Q: The target is a bacterial DUF488 domain-containing protein: MGATVLDIFTIGYGHKKAETFFETLKAHGIKVLIDIRLNNTSQLAGYTKKGDLPYFLGTICGAQYRHLLFLAPSKEIFEAYKKKGGSWEVFQKDYLALLEERRVEEMLDPRDFETPTVFLCAEPEPDHCHRRFLAEYLQRRWVNVKIRHL

The starting design is a 94-residue minibinder: NRELLRRLLRRAIVRIRRLIRRARKKGGERARRRARVLEEMLEGFEEEEKQGGGGGSEEQRRRYREELLEQPEEPPSEDEIELMRFFREFRRLN

The two are predicted to dock like this:
């Protein structure tokens, strides 16, 4: 095995029609979608609701669905930001501390990402989304990681 | 290298047994589910150790890791961290 680049994809469903969302995943050959949302049952999630998304992924993309709460913000971190008006900077700091406390880079296996894998959040852009920080956290700790925000 | 794999396997079995005991003592639905997954994996590890083989199936190792990641309770214990390191090393050597 040569010096293979390990792609880590991210995607958000915000402001995307279902067609755009699933065709993007197909175009990049995604085989595994890892849902890193704390909550995935809200009607606001639309076609990405827990009850629907695995079916669409399987049928449209031939892809597997995994919901890994270990990679989501804790309830306390989420509520401080979303419900109590906390700053993004505090959220960012607390989420990164959570990843460190959980030893996320030790609990995941980089070889699993040799299969095209995408992290899912809600936000349209990665700038203020924990998917970016998770991907960057792994990039700093694993070898030859390239982040692809879809 | 078979001797290295056997040593790694023996250490993993010790950690798995500790994790099972911890889960049984803690109780609750999630702990019982984790204990069950660990017990099934342990049976595979012990059978393969006896035959001089690997450390259970890749599927069993993956299932346990997924259980931890899908249903987190607390930060991982040292035994869980070291077991994950064993899974990665075993995969690399095989």
């Amino acid at each position: 095995m040569g010096a293979t680049v390990l792609d880590i994809f991210t995607i958000g469903y915000g402001h995307k029609k279902a067609e755009t969302f699933f065709e993007t995943l197909k175009a990049h050959g995604i085989k595994v979608l890892i849902d890193i949302r704390l909550n995935n049952t809200s009607q606001l999630a639309g076609y990405t609701k827990k009850g629907d998304l695995p079916y669409f992924l399987g049928t449209i993309c031939g892809a597997q669905y995994r919901h890994l709460l270990f990679l989501a913000p804790s309830k306390e971190i989420f509520e401080a930001y979303k419900k109590k008006g906390g700053s993004w900077e505090v959220f960012q700091k607390d989420y990164l501390a959570l990843l460190e406390e959980r030893r996320v880079e030790e609990m995941l296996d980089p070889r699993d990402f040799e299969t095209p894998t995408v992290f899912l959040c809600a936000e349209p852009e990665p700038d203020h989304c924990h998917r970016r920080f998770l991907a960057e956290y792994l990039q700093r700790r694993w070898v030859n990681v390239k982040i692809r925000h879809l | 290298n078979r001797e290295l794999l056997r040593r790694l396997l023996r250490r993993a079995i010790v950690r798995i047994r500790r994790l099972i005991r911890r889960a049984r003592k803690k109780g609750g639905e999630r702990a019982r589910r984790r204990a069950r997954v660990l017990e099934e994996m342990l049976e595979g590890f012990e059978e393969e150790e006896k035959q001089g083989g690997g450390g259970g199936s890749e599927e069993q190792r993956r299932r346990y890791r997924e259980e931890l990641l899908e249903q987190p309770e607390e930060p991982p214990s040292e035994d869980e961290i070291e077991l994950m390191r064993f899974f990665r090393e075993f995969r690399r050597l095989n």

Where do they meet?

A: The binder's third and fourth helices and their connecting loop cover a hydrophobic patch, target L68, L69, F70 and M107, bordered by charged target residues including R66, E106, D109 and D112. Every structure and binding outcome here is computed, not measured. Each step alters the parent sequence, the best binder so far.

Q: Do E70V and R85N strengthen or weaken the complex?

A: They greatly weaken it, by prediction. Binder E70, in the third helix, only grazes the target, and valine makes no lasting contact. In the fourth helix, N85 loses arginine's salt bridge to target E106, a plausible cost. The parent sequence stays.

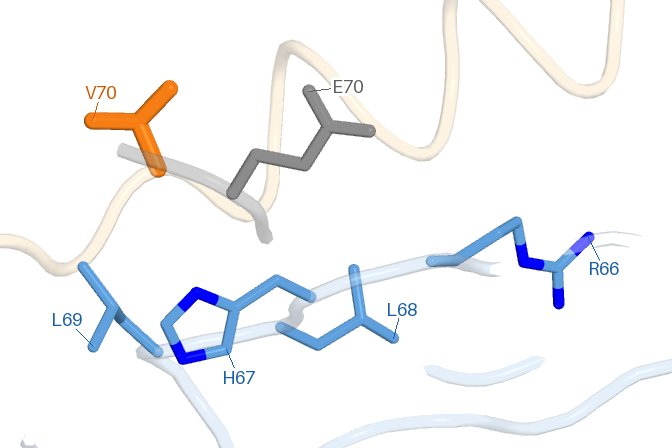
E70V near target R66, H67, L68 and L69, with the old side chain gray, the new one orange and target residues blue. Each close-up shows one of several predicted models, with close polar atoms joined by dashes; the discussion ignores those that don't recur across predictions.

Q: What verdict would you give L69S with R91T?

A: Very unfavourable; predicted binding falls sharply. Binder L69 packs against target L68 and F70 and makes backbone hydrogen bonds to target L69 and F70. Serine hydrogen-bonds to target R66 but retains only the F70 packing. Uncharged T91 gives up salt bridges to target D109 and D112.

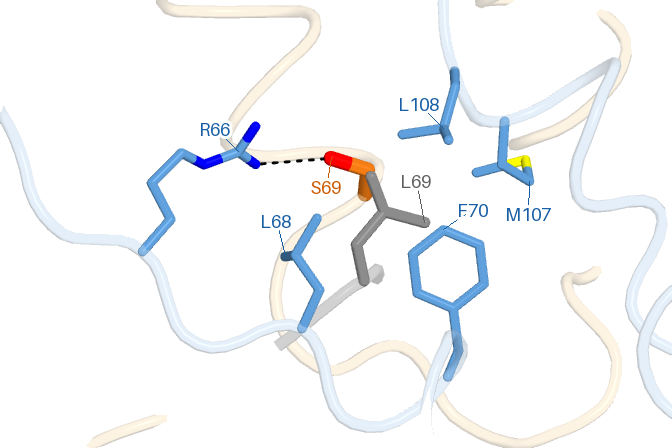
L69S with target R66, L68, F70, M107 and L108.

Q: Can I order R85E with R91K without worrying about losing binding?

A: No, binding likely drops a long way. E85 puts an acid where arginine paired with target E106, and loses contact. The shorter K91 still pairs with target D109 but no longer with D112.

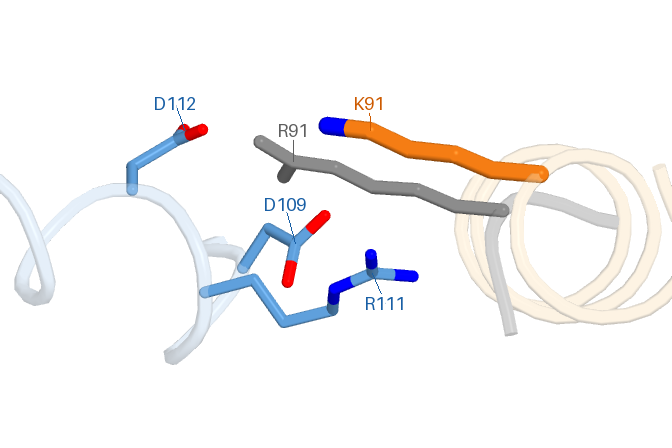
R91K with target D109, R111 and D112.

Q: Will the target be bound less tightly after E70Y and R88H?

A: Yes, much less tightly in the model. Y70 gains a backbone hydrogen bond to target L69. Binder R88 holds target E106 by both side chain and backbone, whereas histidine bonds to the backbone of target L108. Losing that salt bridge may contribute.

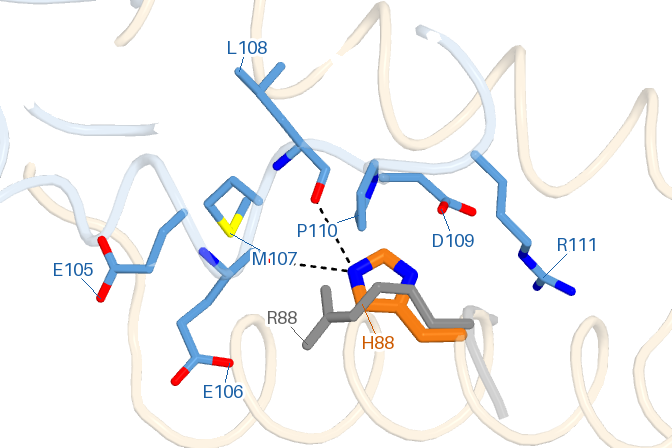
R88H with target E105 through R111.

Q: Do E66Q and E70N strengthen or weaken the complex?

A: They are predicted to weaken it. Binder E66 packs and forms a salt bridge with target R66, which neutral glutamine merely brushes. N70 stays as peripheral as glutamate. Either substitution could be responsible.

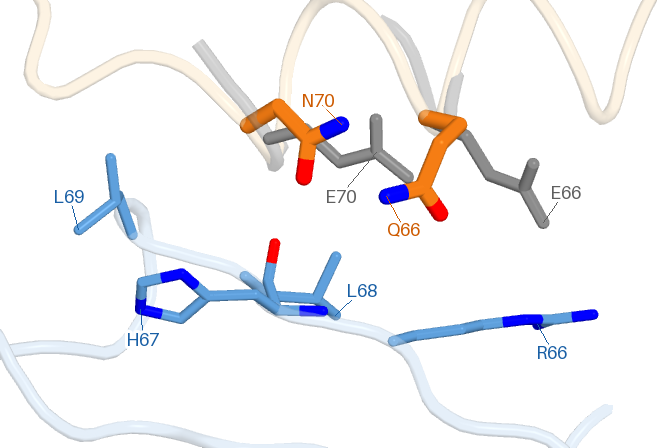
E66Q and E70N with target R66, H67, L68 and L69.

Q: What is your verdict on G27S with P72M?

A: Unfavourable; modelled binding goes down. Binder position 27 makes no lasting contact either way. In the connecting loop, P72 rests on target L69 and F70, while methionine shifts to F70 and M107. Binder L69 also loses a backbone hydrogen bond, so proline's rigidity may help position this segment.

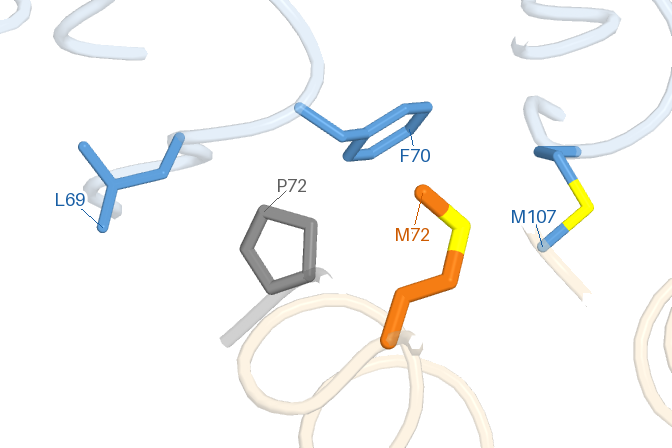
P72M with target L69, F70 and M107.

Q: Can I safely order I81M with R88P?

A: No, expect a large loss. Binder I81 packs against target R103, E106 and M107, and R88 grips E106. The variant cannot be placed reliably, so its contacts are unknown. Proline lacks a backbone NH and may disrupt the fourth helix.

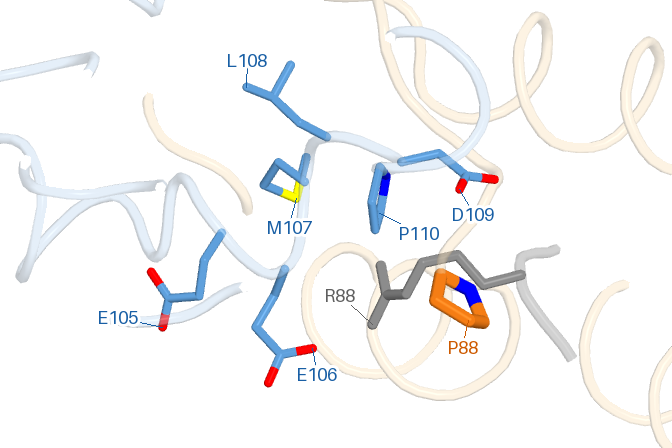
R88P, laid onto the parent's pose, with target E105 through P110.

Q: Will the target be held less tightly after E66K and R92K?

A: No, about equally tightly, by prediction. K66 gives up the salt bridge to target R66, and binder position 92 only skims target R111 with either side chain. That bridge therefore seems dispensable. The parent sequence is retained.

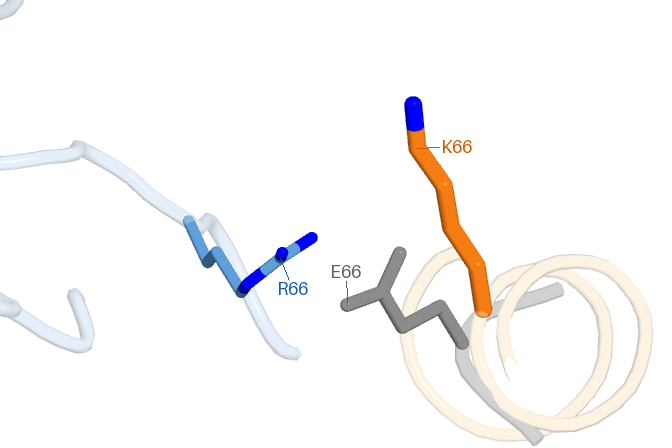
E66K with target R66.

Q: Do R65Y and R88K strengthen or weaken the complex?

A: They weaken the modelled complex. Y65 trades a salt bridge with target D112 for packing on target L108 and a hydrogen bond to the D109 backbone. K88 bonds to the backbone of target E106 and L108 but lacks the E106 salt bridge. The new contacts apparently fail to compensate.

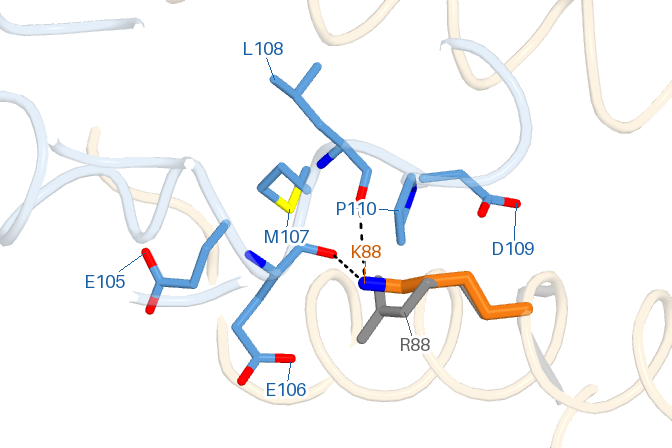
R88K with target E105 through P110.

Q: What verdict would you give M84K with R85K?

A: Strongly unfavourable; predicted binding plunges, and no dependable arrangement emerges. Binder M84 lies against target M107, while R85 pairs with target E106. Putting lysine's charge against a hydrophobic partner is a possible cause.

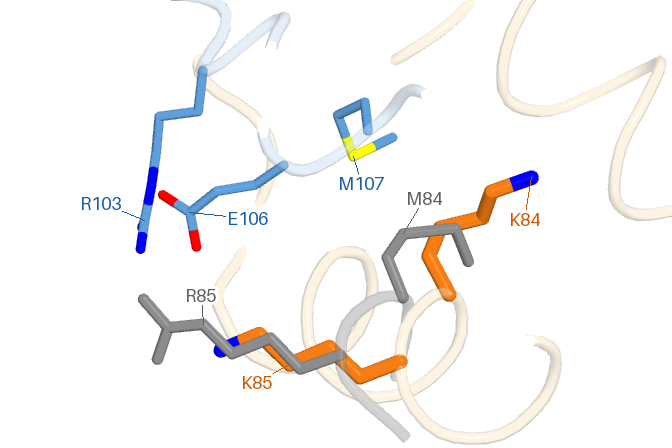
M84K and R85K with target R103, E106 and M107.

Q: Can I order P76I with R91A without losing binding?

A: No, binding likely drops. In the loop, I76 keeps proline's packing on target F70 and M107 but not on R102. Alanine at binder position 91 cannot form arginine's salt bridges to target D109 and D112.

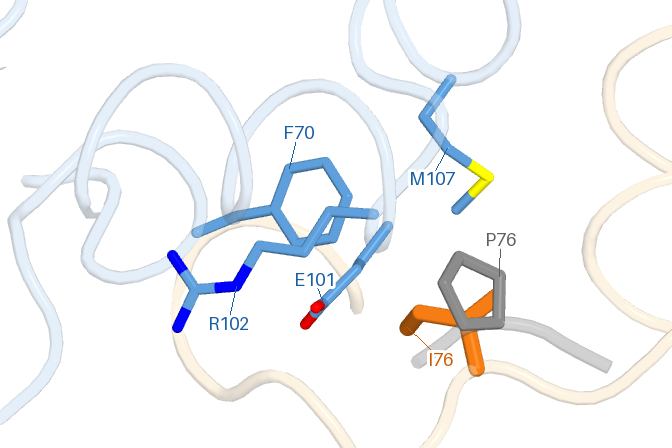
P76I with target F70, E101, R102 and M107.

Q: Will the target be bound less tightly after L69R and R85M?

A: Yes, far less tightly in the prediction. Binder R69 keeps leucine's contacts and adds target L108 and the M107 backbone, but brings charge into a hydrophobic patch. M85 touches target E106 without a salt bridge, and binder R65 loses target D112.

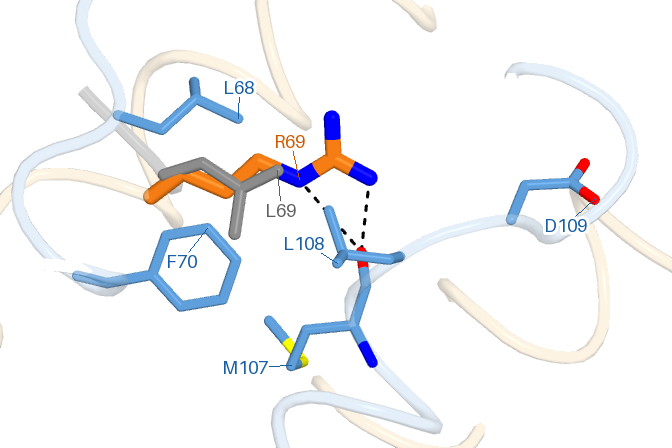
L69R with target L68, F70, M107, L108 and D109.

Q: Do M84F and R85N strengthen or weaken the complex?

A: They weaken it in the model. F84 still packs on target M107, but N85 hardly reaches target E106, and binder R88 loses its salt bridge there too. Weaker charge pairing may explain the decline.

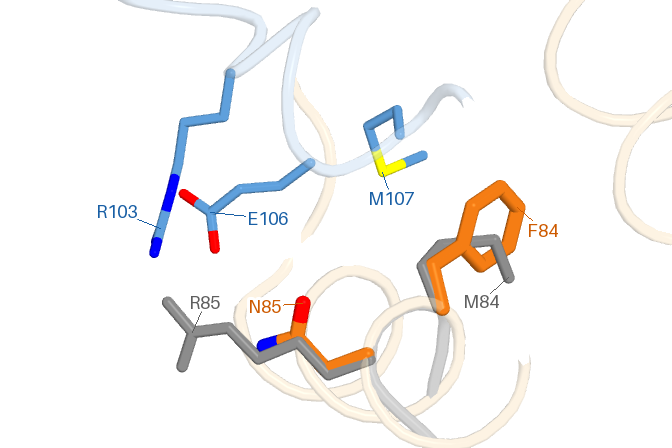
M84F and R85N with target R103, E106 and M107.

Q: What is your verdict on E58D with R63D?

A: Favourable; predicted binding goes up, and this becomes the parent sequence. Neither third-helix position contacts the target steadily, before or after, so direct contacts do not explain the gain. Elsewhere, binder E74 gains a salt bridge to target R102, while binder E66 loses its bridge to target R66.

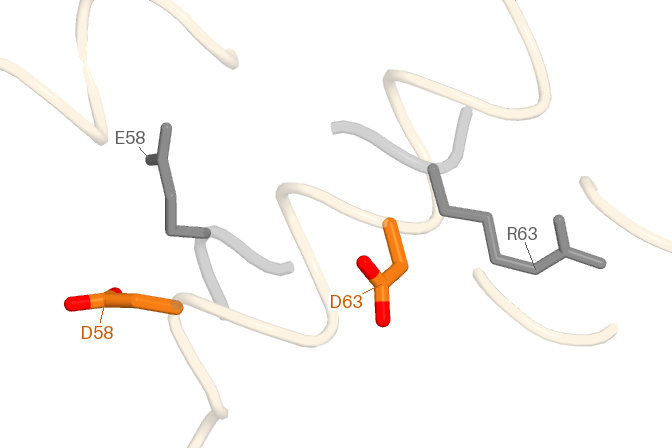
E58D and R63D, with no target residue close enough to be drawn.

Q: Can I order E66F with E67R on that background without worry?

A: Yes, binding should improve, and both are carried forward. Binder E66 hydrogen-bonds to target Q64 and R66; phenylalanine instead packs against target I34, R66, L68 and D112, plausibly extending the hydrophobic interface. Binder R67 only grazes target R66, which now forms a salt bridge with binder D63.

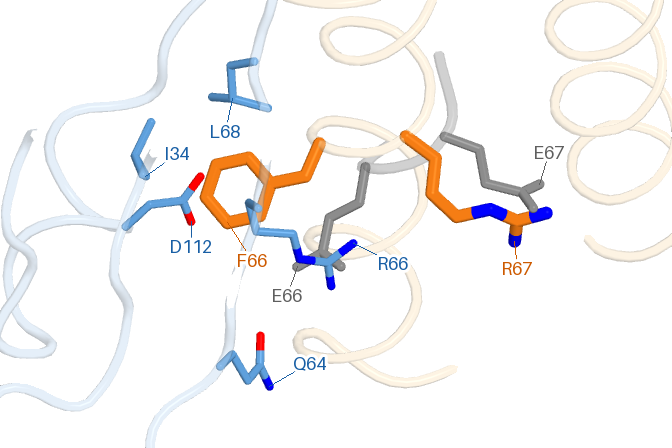
E66F and E67R with target I34, Q64, R66, L68 and D112.

Q: Will the target be bound less tightly after D63N and R88K?

A: No, predicted binding is about level. N63 replaces the salt bridge to target R66 with a hydrogen bond. K88 keeps the backbone bond to target E106 and adds one to L108. In this parent sequence R88 has no E106 salt bridge to lose, which may explain the tolerance. Neither substitution is kept.

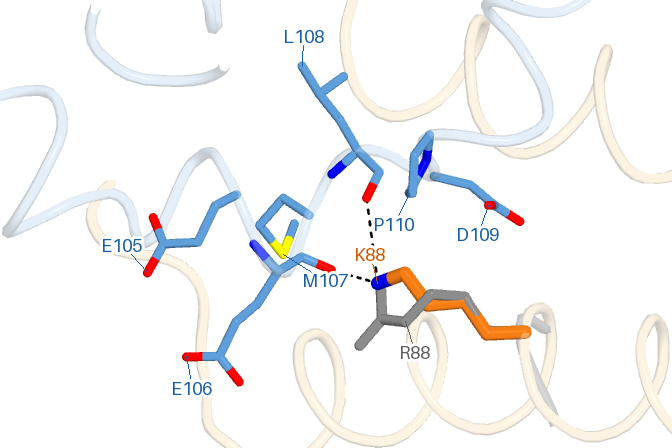
R88K with target E105 through P110.

Q: Which design is best overall?

A: The one carrying E58D, R63D, E66F and E67R, predicted to bind far better than the start, with a confidently modelled interface: NRELLRRLLRRAIVRIRRLIRRARKKGGERARRRARVLEEMLEGFEEEEKQGGGGGSDEQRRDYRFRLLEQPEEPPSEDEIELMRFFREFRRLN

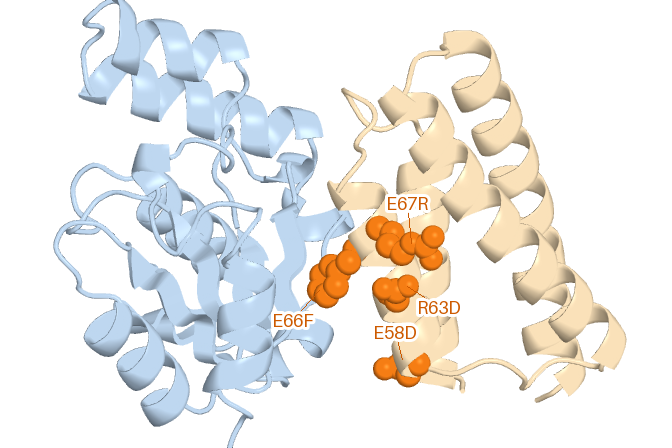
The final complex, target pale blue and binder pale orange, with side chains that differ from the start as orange spheres.

Q: What does this target want from a binder?

A: The predictions favour a hydrophobic centre ringed by complementary charges, although the paired substitutions leave individual contributions uncertain. On the binder, that means an aromatic at 66 against target I34 and L68, leucine at 69 against target L68 and F70, prolines at 72 and 76 around target F70, and a nonpolar side chain at 84 on target M107.

Around that centre, they favour binder arginines at 65, 85 and 91 facing target E106, D109 and D112. Binder position 88 suits a long basic side chain that reaches the target backbone, and 63 suits aspartate or asparagine beside target R66. They argue against polar or charged residues at binder positions 69 and 84, proline at 88, and replacing the loop prolines, R85 or R91.